# Mutating a nanobody against a bacterial TIR domain

The target is the CD-NTase-associated protein 12/Pycsar effector TIR domain-containing protein from Candidatus Curtissbacteria. Its site combines charged helical surfaces with exposed loop isoleucines. All structures and binding outcomes here are computed predictions, not assay measurements.

Target sequence: MIYITSTIHHSWNRKFNAKLCEALEKRGIKVYLPQRDTIQDKKIIFKQNHRVISRVKAVLAIAINESPNWGVEIGFSYGIGKKVIALTQARHEIPLMAKSMFSEVLEVKDPNNIKEYIDRLVKIIPQDN

Starting nanobody: QVQLQESGGGLVQPGGSLRLSCAASGSTLSNHHAGWYRQVPGKERELVATITYDDDTYFADSARGRFTISRGNAKNTVYLQMNNLKPEDTAVYYCWSQDRANPKIDTWGQGTQVTVSS

In silico complex, binder last:
Amino acid sequence: MIYITSTIHHSWNRKFNAKLCEALEKRGIKVYLPQRDTIQDKKIIFKQNHRVISRVKAVLAIAINESPNWGVEIGFSYGIGKKVIALTQARHEIPLMAKSMFSEVLEVKDPNNIKEYIDRLVKIIPQDN
Amino acid sequence: QVQLQESGGGLVQPGGSLRLSCAASGSTLSNHHAGWYRQVPGKERELVATITYDDDTYFADSARGRFTISRGNAKNTVYLQMNNLKPEDTAVYYCWSQDRANPKIDTWGQGTQVTVSS
Repeated sequence: MIYITSTIHHSWNRKFNAKLCEALEKRGIKVYLPQRDTIQDKKIIFKQNHRVISRVKAVLAIAINESPNWGVEIGFSYGIGKKVIALTQARHEIPLMAKSMFSEVLEVKDPNNIKEYIDRLVKIIPQDN
Repeated sequence: QVQLQESGGGLVQPGGSLRLSCAASGSTLSNHHAGWYRQVPGKERELVATITYDDDTYFADSARGRFTISRGNAKNTVYLQMNNLKPEDTAVYYCWSQDRANPKIDTWGQGTQVTVSS
């Protein structure tokens, strides 16, 4: 199972996150998507997301329209030894601290064209034993 | 749209037990988060226990170790087992659900009274 960390403060990210999640799930990847899978209650969100990140194989970071919470989740994931994979349109624009925590970076010209890069993305995601 | 109906409330002595039931109609809860909140008159409604669509559970600190939450076999019922009840557990208990397809909208039952009194 992988955890997607991405901002939900931009409508593009909310829509993209859902589309990417569907594409990954069609390829047999188990995905945790916080906007779908976390109970939307302020008293639960942190506990649930924190517990799930501690259990996943890897974290997929959407390095587009980054938010402070995105950076916090990457820092936590790296700190507990999780593999963090990034998807970006502009590798040079990623904050240095976050970029230094990524084990893999997939740079794509058009994030919306998921068909073009989904095979490459699936190959870099850790598989279950 | 799902509709929720609670049952199993009542009067119980301190240290006693109650089992609350929530029955869904109009739809199943198979793709829903579900749970229990409670409210004392004049206070805000507060979390008691929740269960995710895939059966992971979360409890308020006041409920941890005393209460358990579960789903029925058909996934249209949610149970709250309350053990070692205390007077401070006296409240109206509400069944709650959140559809994963539309997480901005919560669904609430009408509530069931739990009274813990010597």

Numbering runs sequentially along each chain, without an antibody scheme. Mutations are always in the binder, and each mutant is built on and compared with the best design so far.

## Tryptophan 96 to phenylalanine

Q: Binder Trp96, in CDR3, packs against target Ile39. What does phenylalanine do here?

A: Predicted affinity decreases, and no reliable complex emerges. The smaller ring probably covers Ile39 less well.

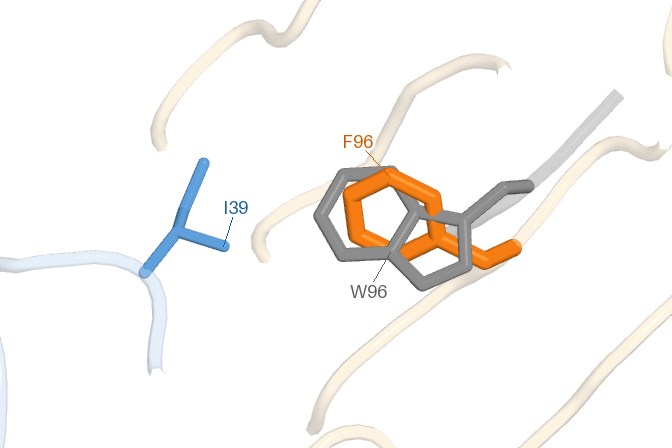
Tryptophan 96 to phenylalanine beside target Ile39, with the old side chain gray, the new one orange and target residues blue. Throughout, dashed lines are the polar contacts of just the one model drawn; a bond that most other predictions lack is treated as absent in the text.

## Histidine 33 to asparagine

Q: His33, in CDR1, rests against target Asp37 and Ile39. How does asparagine compare?

A: It is superior by the score and is kept. Asn33 still touches Ile39 and hydrogen-bonds to the Asp37 backbone, suggesting that a compact amide suits this loop. Binder Gln98 loses its hydrogen bond and packing with target Gln40.

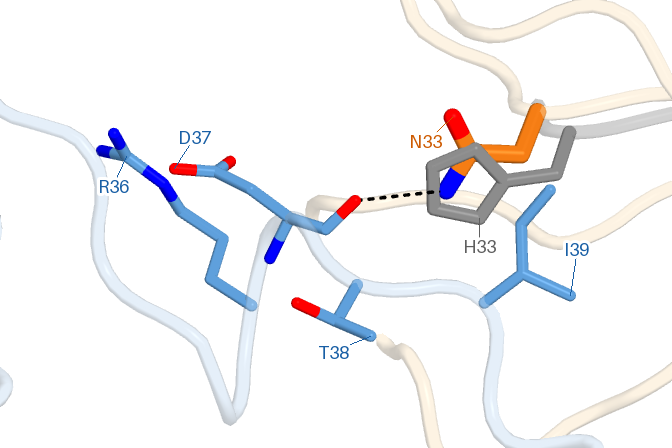
Histidine 33 to asparagine beside target Asp37 and Ile39.

## Tyrosine 58 to phenylalanine, arginine 100 to serine

Q: Tyr58, in CDR2, lies against target Ile44, Lys47, Gln48 and Arg51. Arg100, in CDR3, forms a salt bridge with target Asp37 and touches the like-charged Arg36. What if both change?

A: Predicted affinity decreases sharply, leaving no dependable pose. Serine removes the repulsion but also the salt bridge, a plausible cost, though this pair cannot separate the two mutations.

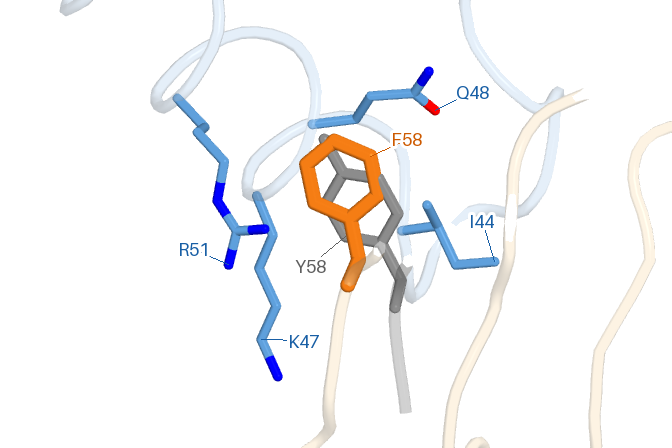
Tyrosine 58 to phenylalanine among target Ile44, Lys47, Gln48 and Arg51.

## Threonine 50 to phenylalanine

Q: Thr50, in CDR2, touches target Ile39 and Ile44. What comes of an aromatic ring here?

A: The mutant is far inferior by the score, its placement uncertain. Phenylalanine suits isoleucines chemically but probably lacks room.

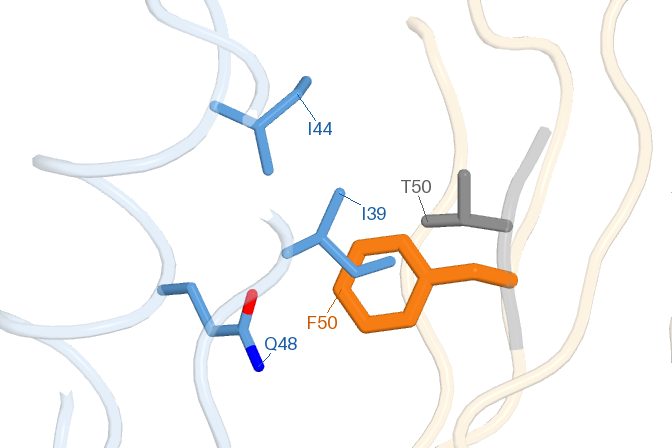
Threonine 50 to phenylalanine near target Ile39, Ile44 and Gln48.

## Histidine 32 to tyrosine, glutamine 98 to arginine

Q: Binder His32 has no stable contact, and Gln98 only grazes target Thr38, Ile39 and Gln40. How does this pair fare?

A: Predicted affinity decreases greatly, with no trustworthy pose. Added positive charge near target Arg36 may hurt, but either mutation could be responsible.

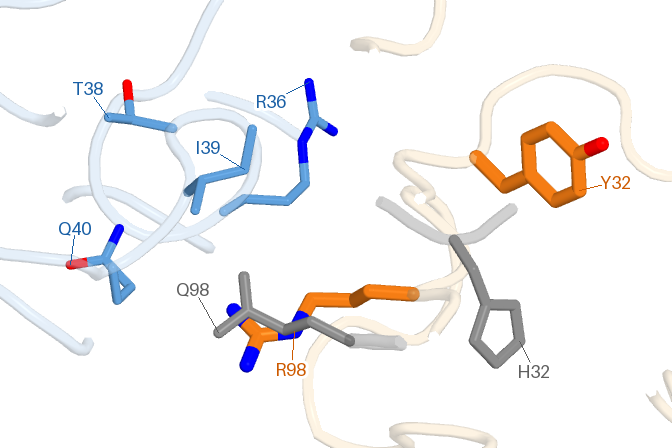
Glutamine 98 to arginine and histidine 32 to tyrosine, with target Arg36, Thr38, Ile39 and Gln40.

## Tyrosine 53 to alanine

Q: Tyr53, in CDR2, leans on target Asp37. What happens with alanine?

A: A large decrease in predicted affinity follows, and the complex becomes uncertain. A methyl group presumably cannot replace the ring's broad surface.

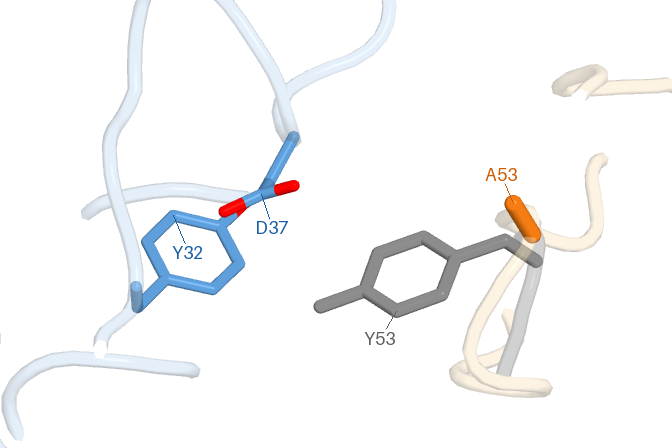
Tyrosine 53 to alanine near target Tyr32 and Asp37.

## Tryptophan 96 to glycine

Q: What if Trp96, the partner of target Ile39, becomes glycine?

A: This mutant is much inferior by the score and has no convincing pose. Together with the phenylalanine result, this suggests Ile39 needs the whole indole ring.

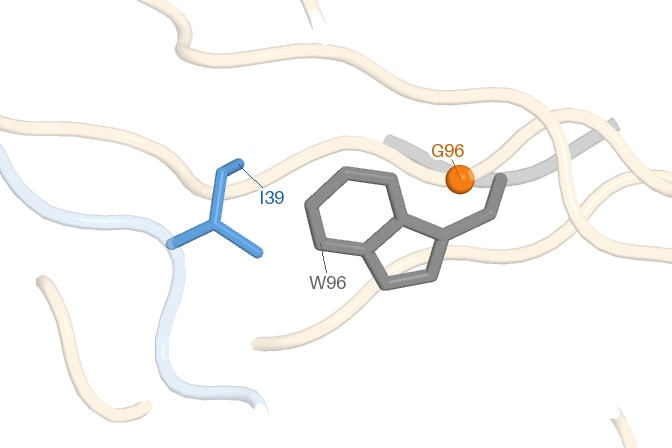
Tryptophan 96 to glycine beside target Ile39.

## Tyrosine 53 to isoleucine, lysine 104 to arginine

Q: Tyr53 touches target Asp37, while Lys104, in CDR3, has no lasting partner. What do these substitutions bring?

A: Predicted affinity decreases steeply, without a reliable docking. Losing the flat ring again is a likely cause, although Arg104 may contribute.

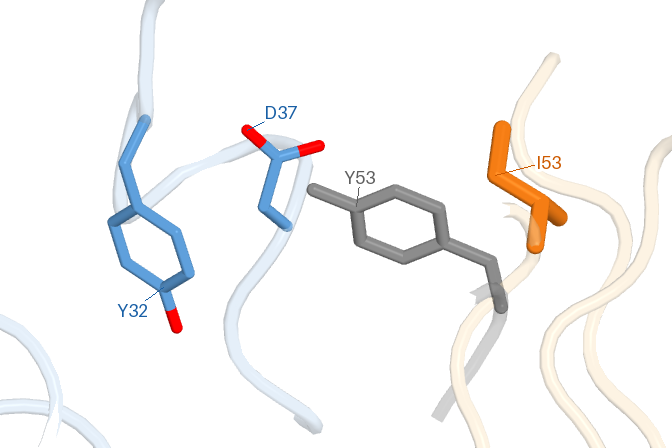
Tyrosine 53 to isoleucine near target Tyr32 and Asp37.

## Threonine 50 to aspartate, lysine 104 to tryptophan

Q: Thr50 meets target Ile39 and Ile44, and Lys104 has no regular contact. How do aspartate and tryptophan perform?

A: By the score they are far inferior, and no pose is convincing. Burying a charge against two isoleucines is probably costly, but the tryptophan's share is unknown.

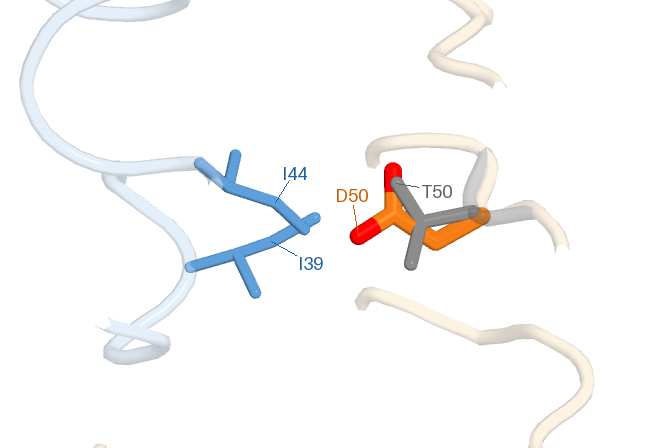
Threonine 50 to aspartate, laid onto the earlier design's pose beside target Ile39 and Ile44.

## Tyrosine 58 to alanine

Q: Tyr58 spans target Ile44, Lys47, Gln48 and Arg51. What does alanine change?

A: Predicted affinity decreases heavily, and the binder's position is unresolved. Alanine is probably too short to cover this patch.

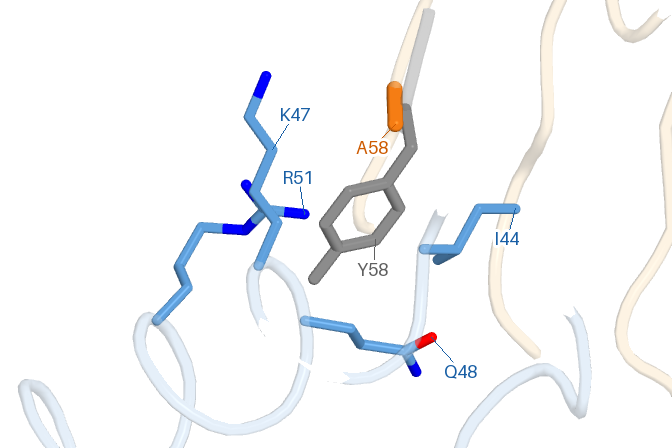
Tyrosine 58 to alanine facing target Ile44, Lys47, Gln48 and Arg51.

## Tyrosine 58 to leucine

Q: How does leucine compare with Tyr58 on that same patch?

A: It too is far inferior by the score, with no credible complex. Hydrophobicity alone seems insufficient; a flat ring may lie better along the long target side chains.

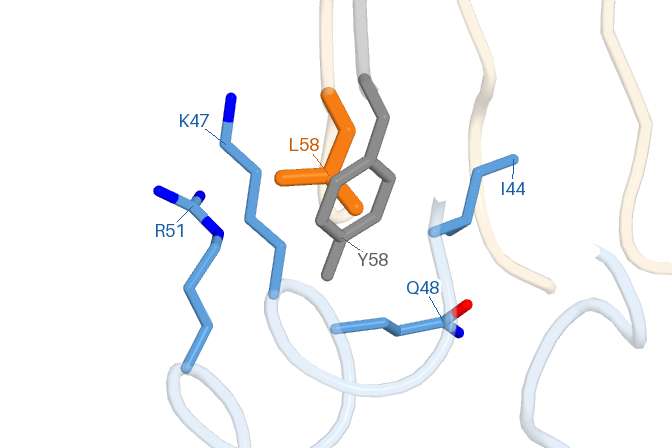
Tyrosine 58 to leucine facing target Ile44, Lys47, Gln48 and Arg51.

## Proline 103 to tyrosine, lysine 104 to aspartate

Q: In CDR3, Pro103 touches target Arg36 and Lys104 lacks a stable partner. What follows when both are replaced?

A: Predicted affinity increases greatly, making this the best design so far. Tyr103 packs against target Gln35 and Arg36 and hydrogen-bonds to Gln35, while Asp104 forms a salt bridge with target Arg14. Both the wider contact and the charge reversal plausibly help.

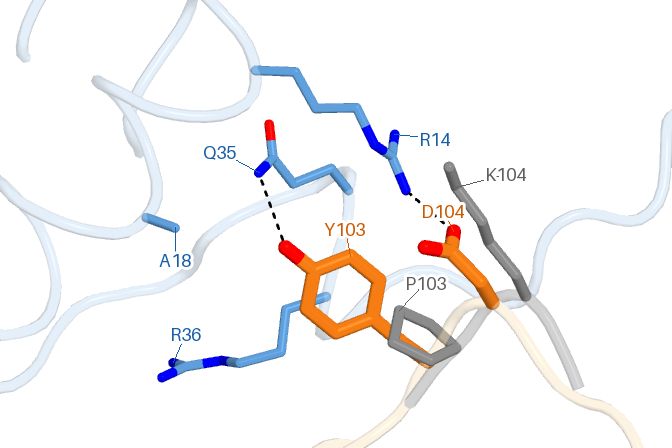
Proline 103 to tyrosine and lysine 104 to aspartate, with target Arg14, Gln35 and Arg36.

## Tyrosine 58 to phenylalanine

Q: Tyr58 still covers target Ile44, Lys47, Gln48 and Arg51. What does removing only its hydroxyl do?

A: Predicted affinity increases, and the mutation is carried forward. Phe58 keeps all those contacts, while the salt bridge to target Arg55 passes from binder Asp56 to Asp54. The ring appears to be what matters, though the contacts do not clearly explain the gain. Suspicion for the earlier paired loss now falls on Ser100, albeit in a different background.

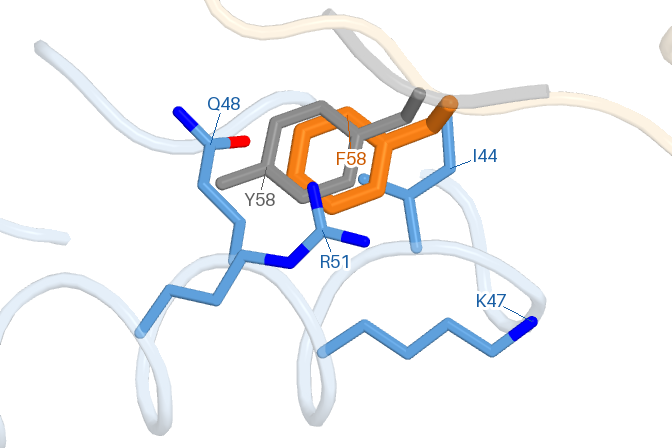
Tyrosine 58 to phenylalanine against target Ile44, Lys47, Gln48 and Arg51.

## Glutamine 98 to leucine, tyrosine 103 to threonine

Q: Gln98 brushes target Arg36, Thr38 and Ile39, while Tyr103 engages Gln35 and Arg36. How do leucine and threonine fare?

A: The pair is much inferior by the score. Leu98 finds no stable partner, Thr103 touches only Arg36, and binder Asp104 loses its bridge to target Arg14. The lost Gln35 and Arg14 contacts probably matter, though neither mutation is isolated.

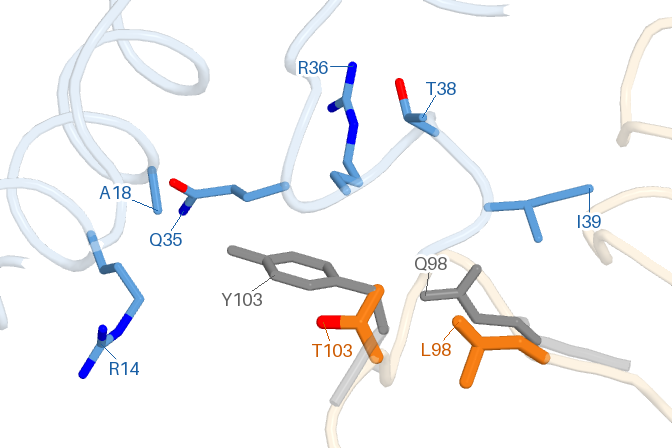
Tyrosine 103 to threonine and glutamine 98 to leucine, with target Arg14, Gln35, Arg36 and Ile39.

## Tyrosine 103 to histidine

Q: Tyr103 hydrogen-bonds to target Gln35 and packs against it and Arg36. What happens with histidine?

A: Predicted affinity decreases sharply. His103 holds no lasting contact, suggesting that tyrosine's reach and hydroxyl matter beyond simply having a ring.

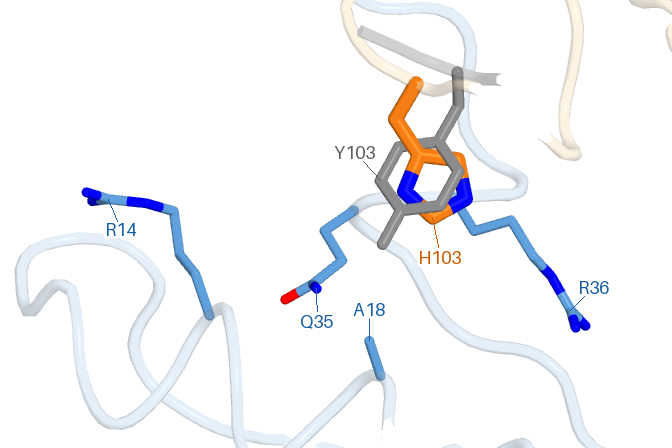
Tyrosine 103 to histidine near target Gln35 and Arg36.

## Asparagine 33 to histidine, phenylalanine 58 to tyrosine

Q: Asn33 contacts target Ile39 and the Asp37 backbone, and Phe58 covers Ile44, Lys47, Gln48 and Arg51. What does restoring both original residues do?

A: The result is far inferior by the score. His33 hydrogen-bonds to the target Arg36 backbone instead, Tyr58 adds a hydrogen bond to Arg51, and binder Thr52 touches Ile39. However, binder Asp54 loses its bridge to Arg55, and binder Thr57 its backbone hydrogen bond to Arg51. The new contacts apparently do not compensate.

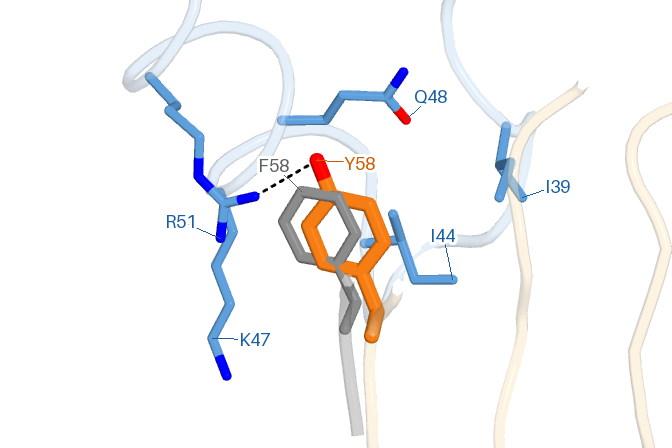
Phenylalanine 58 to tyrosine with target Ile44, Lys47, Gln48 and Arg51.

## Alanine 34 to leucine, tyrosine 53 to tryptophan, glutamine 98 to asparagine

Q: Ala34 has no stable target contact, Tyr53 rests on target Asp37, and Gln98 skims Arg36, Thr38 and Ile39. What do the three mutations do together?

A: Predicted affinity increases, and all are kept. Trp53 retains Asp37 and also reaches target Tyr32; Leu34 has no regular contact, and Asn98 just grazes Arg36. The larger ring is a plausible explanation, but no mutant tests it alone.

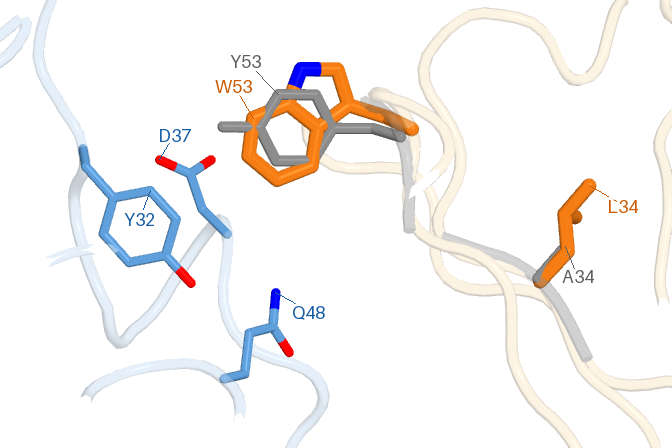
Tyrosine 53 to tryptophan and alanine 34 to leucine, with target Tyr32, Asp37 and Gln48.

## The resulting design

That mutant is the overall best, far superior to the start by the score and with a confidently predicted interface. Its changed residues are Asn33, Leu34, Trp53, Phe58, Asn98, Tyr103 and Asp104.

Final nanobody: QVQLQESGGGLVQPGGSLRLSCAASGSTLSNHNLGWYRQVPGKERELVATITWDDDTFFADSARGRFTISRGNAKNTVYLQMNNLKPEDTAVYYCWSNDRANYDIDTWGQGTQVTVSS

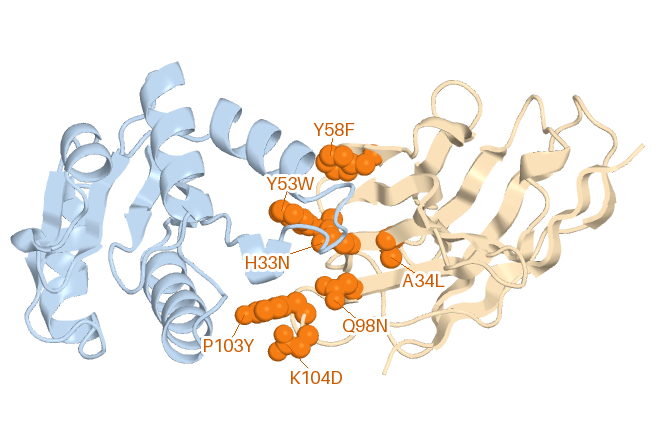
The final complex, target pale blue and binder pale orange, with side chains that differ from the start as orange spheres.

## What the target wants

The predictions favor covering target Ile39 and Ile44 with binder Trp96, Leu47 and a small, uncharged Thr50. They prefer aromatic rings at three further binder positions: phenylalanine at 58 against the Lys47–Arg51 helix, tyrosine or tryptophan at 53 against Asp37, and tyrosine at 103 against Gln35 and Arg36.

Around this packing, the favored design places binder Asp54, Asp56 and Asp104 opposite target Arg55, Arg51 and Arg14. Binder Arg100 and Asn33 hold the side chain and backbone of target Asp37, while binder Tyr37 hydrogen-bonds to target Asp41.

The predictions disfavor shrinking Trp96 or Tyr103, removing the ring at 53 or 58, and adding bulk at 50. On weaker evidence from paired mutations, they also argue against aspartate at 50, arginine at 98 and giving up Arg100.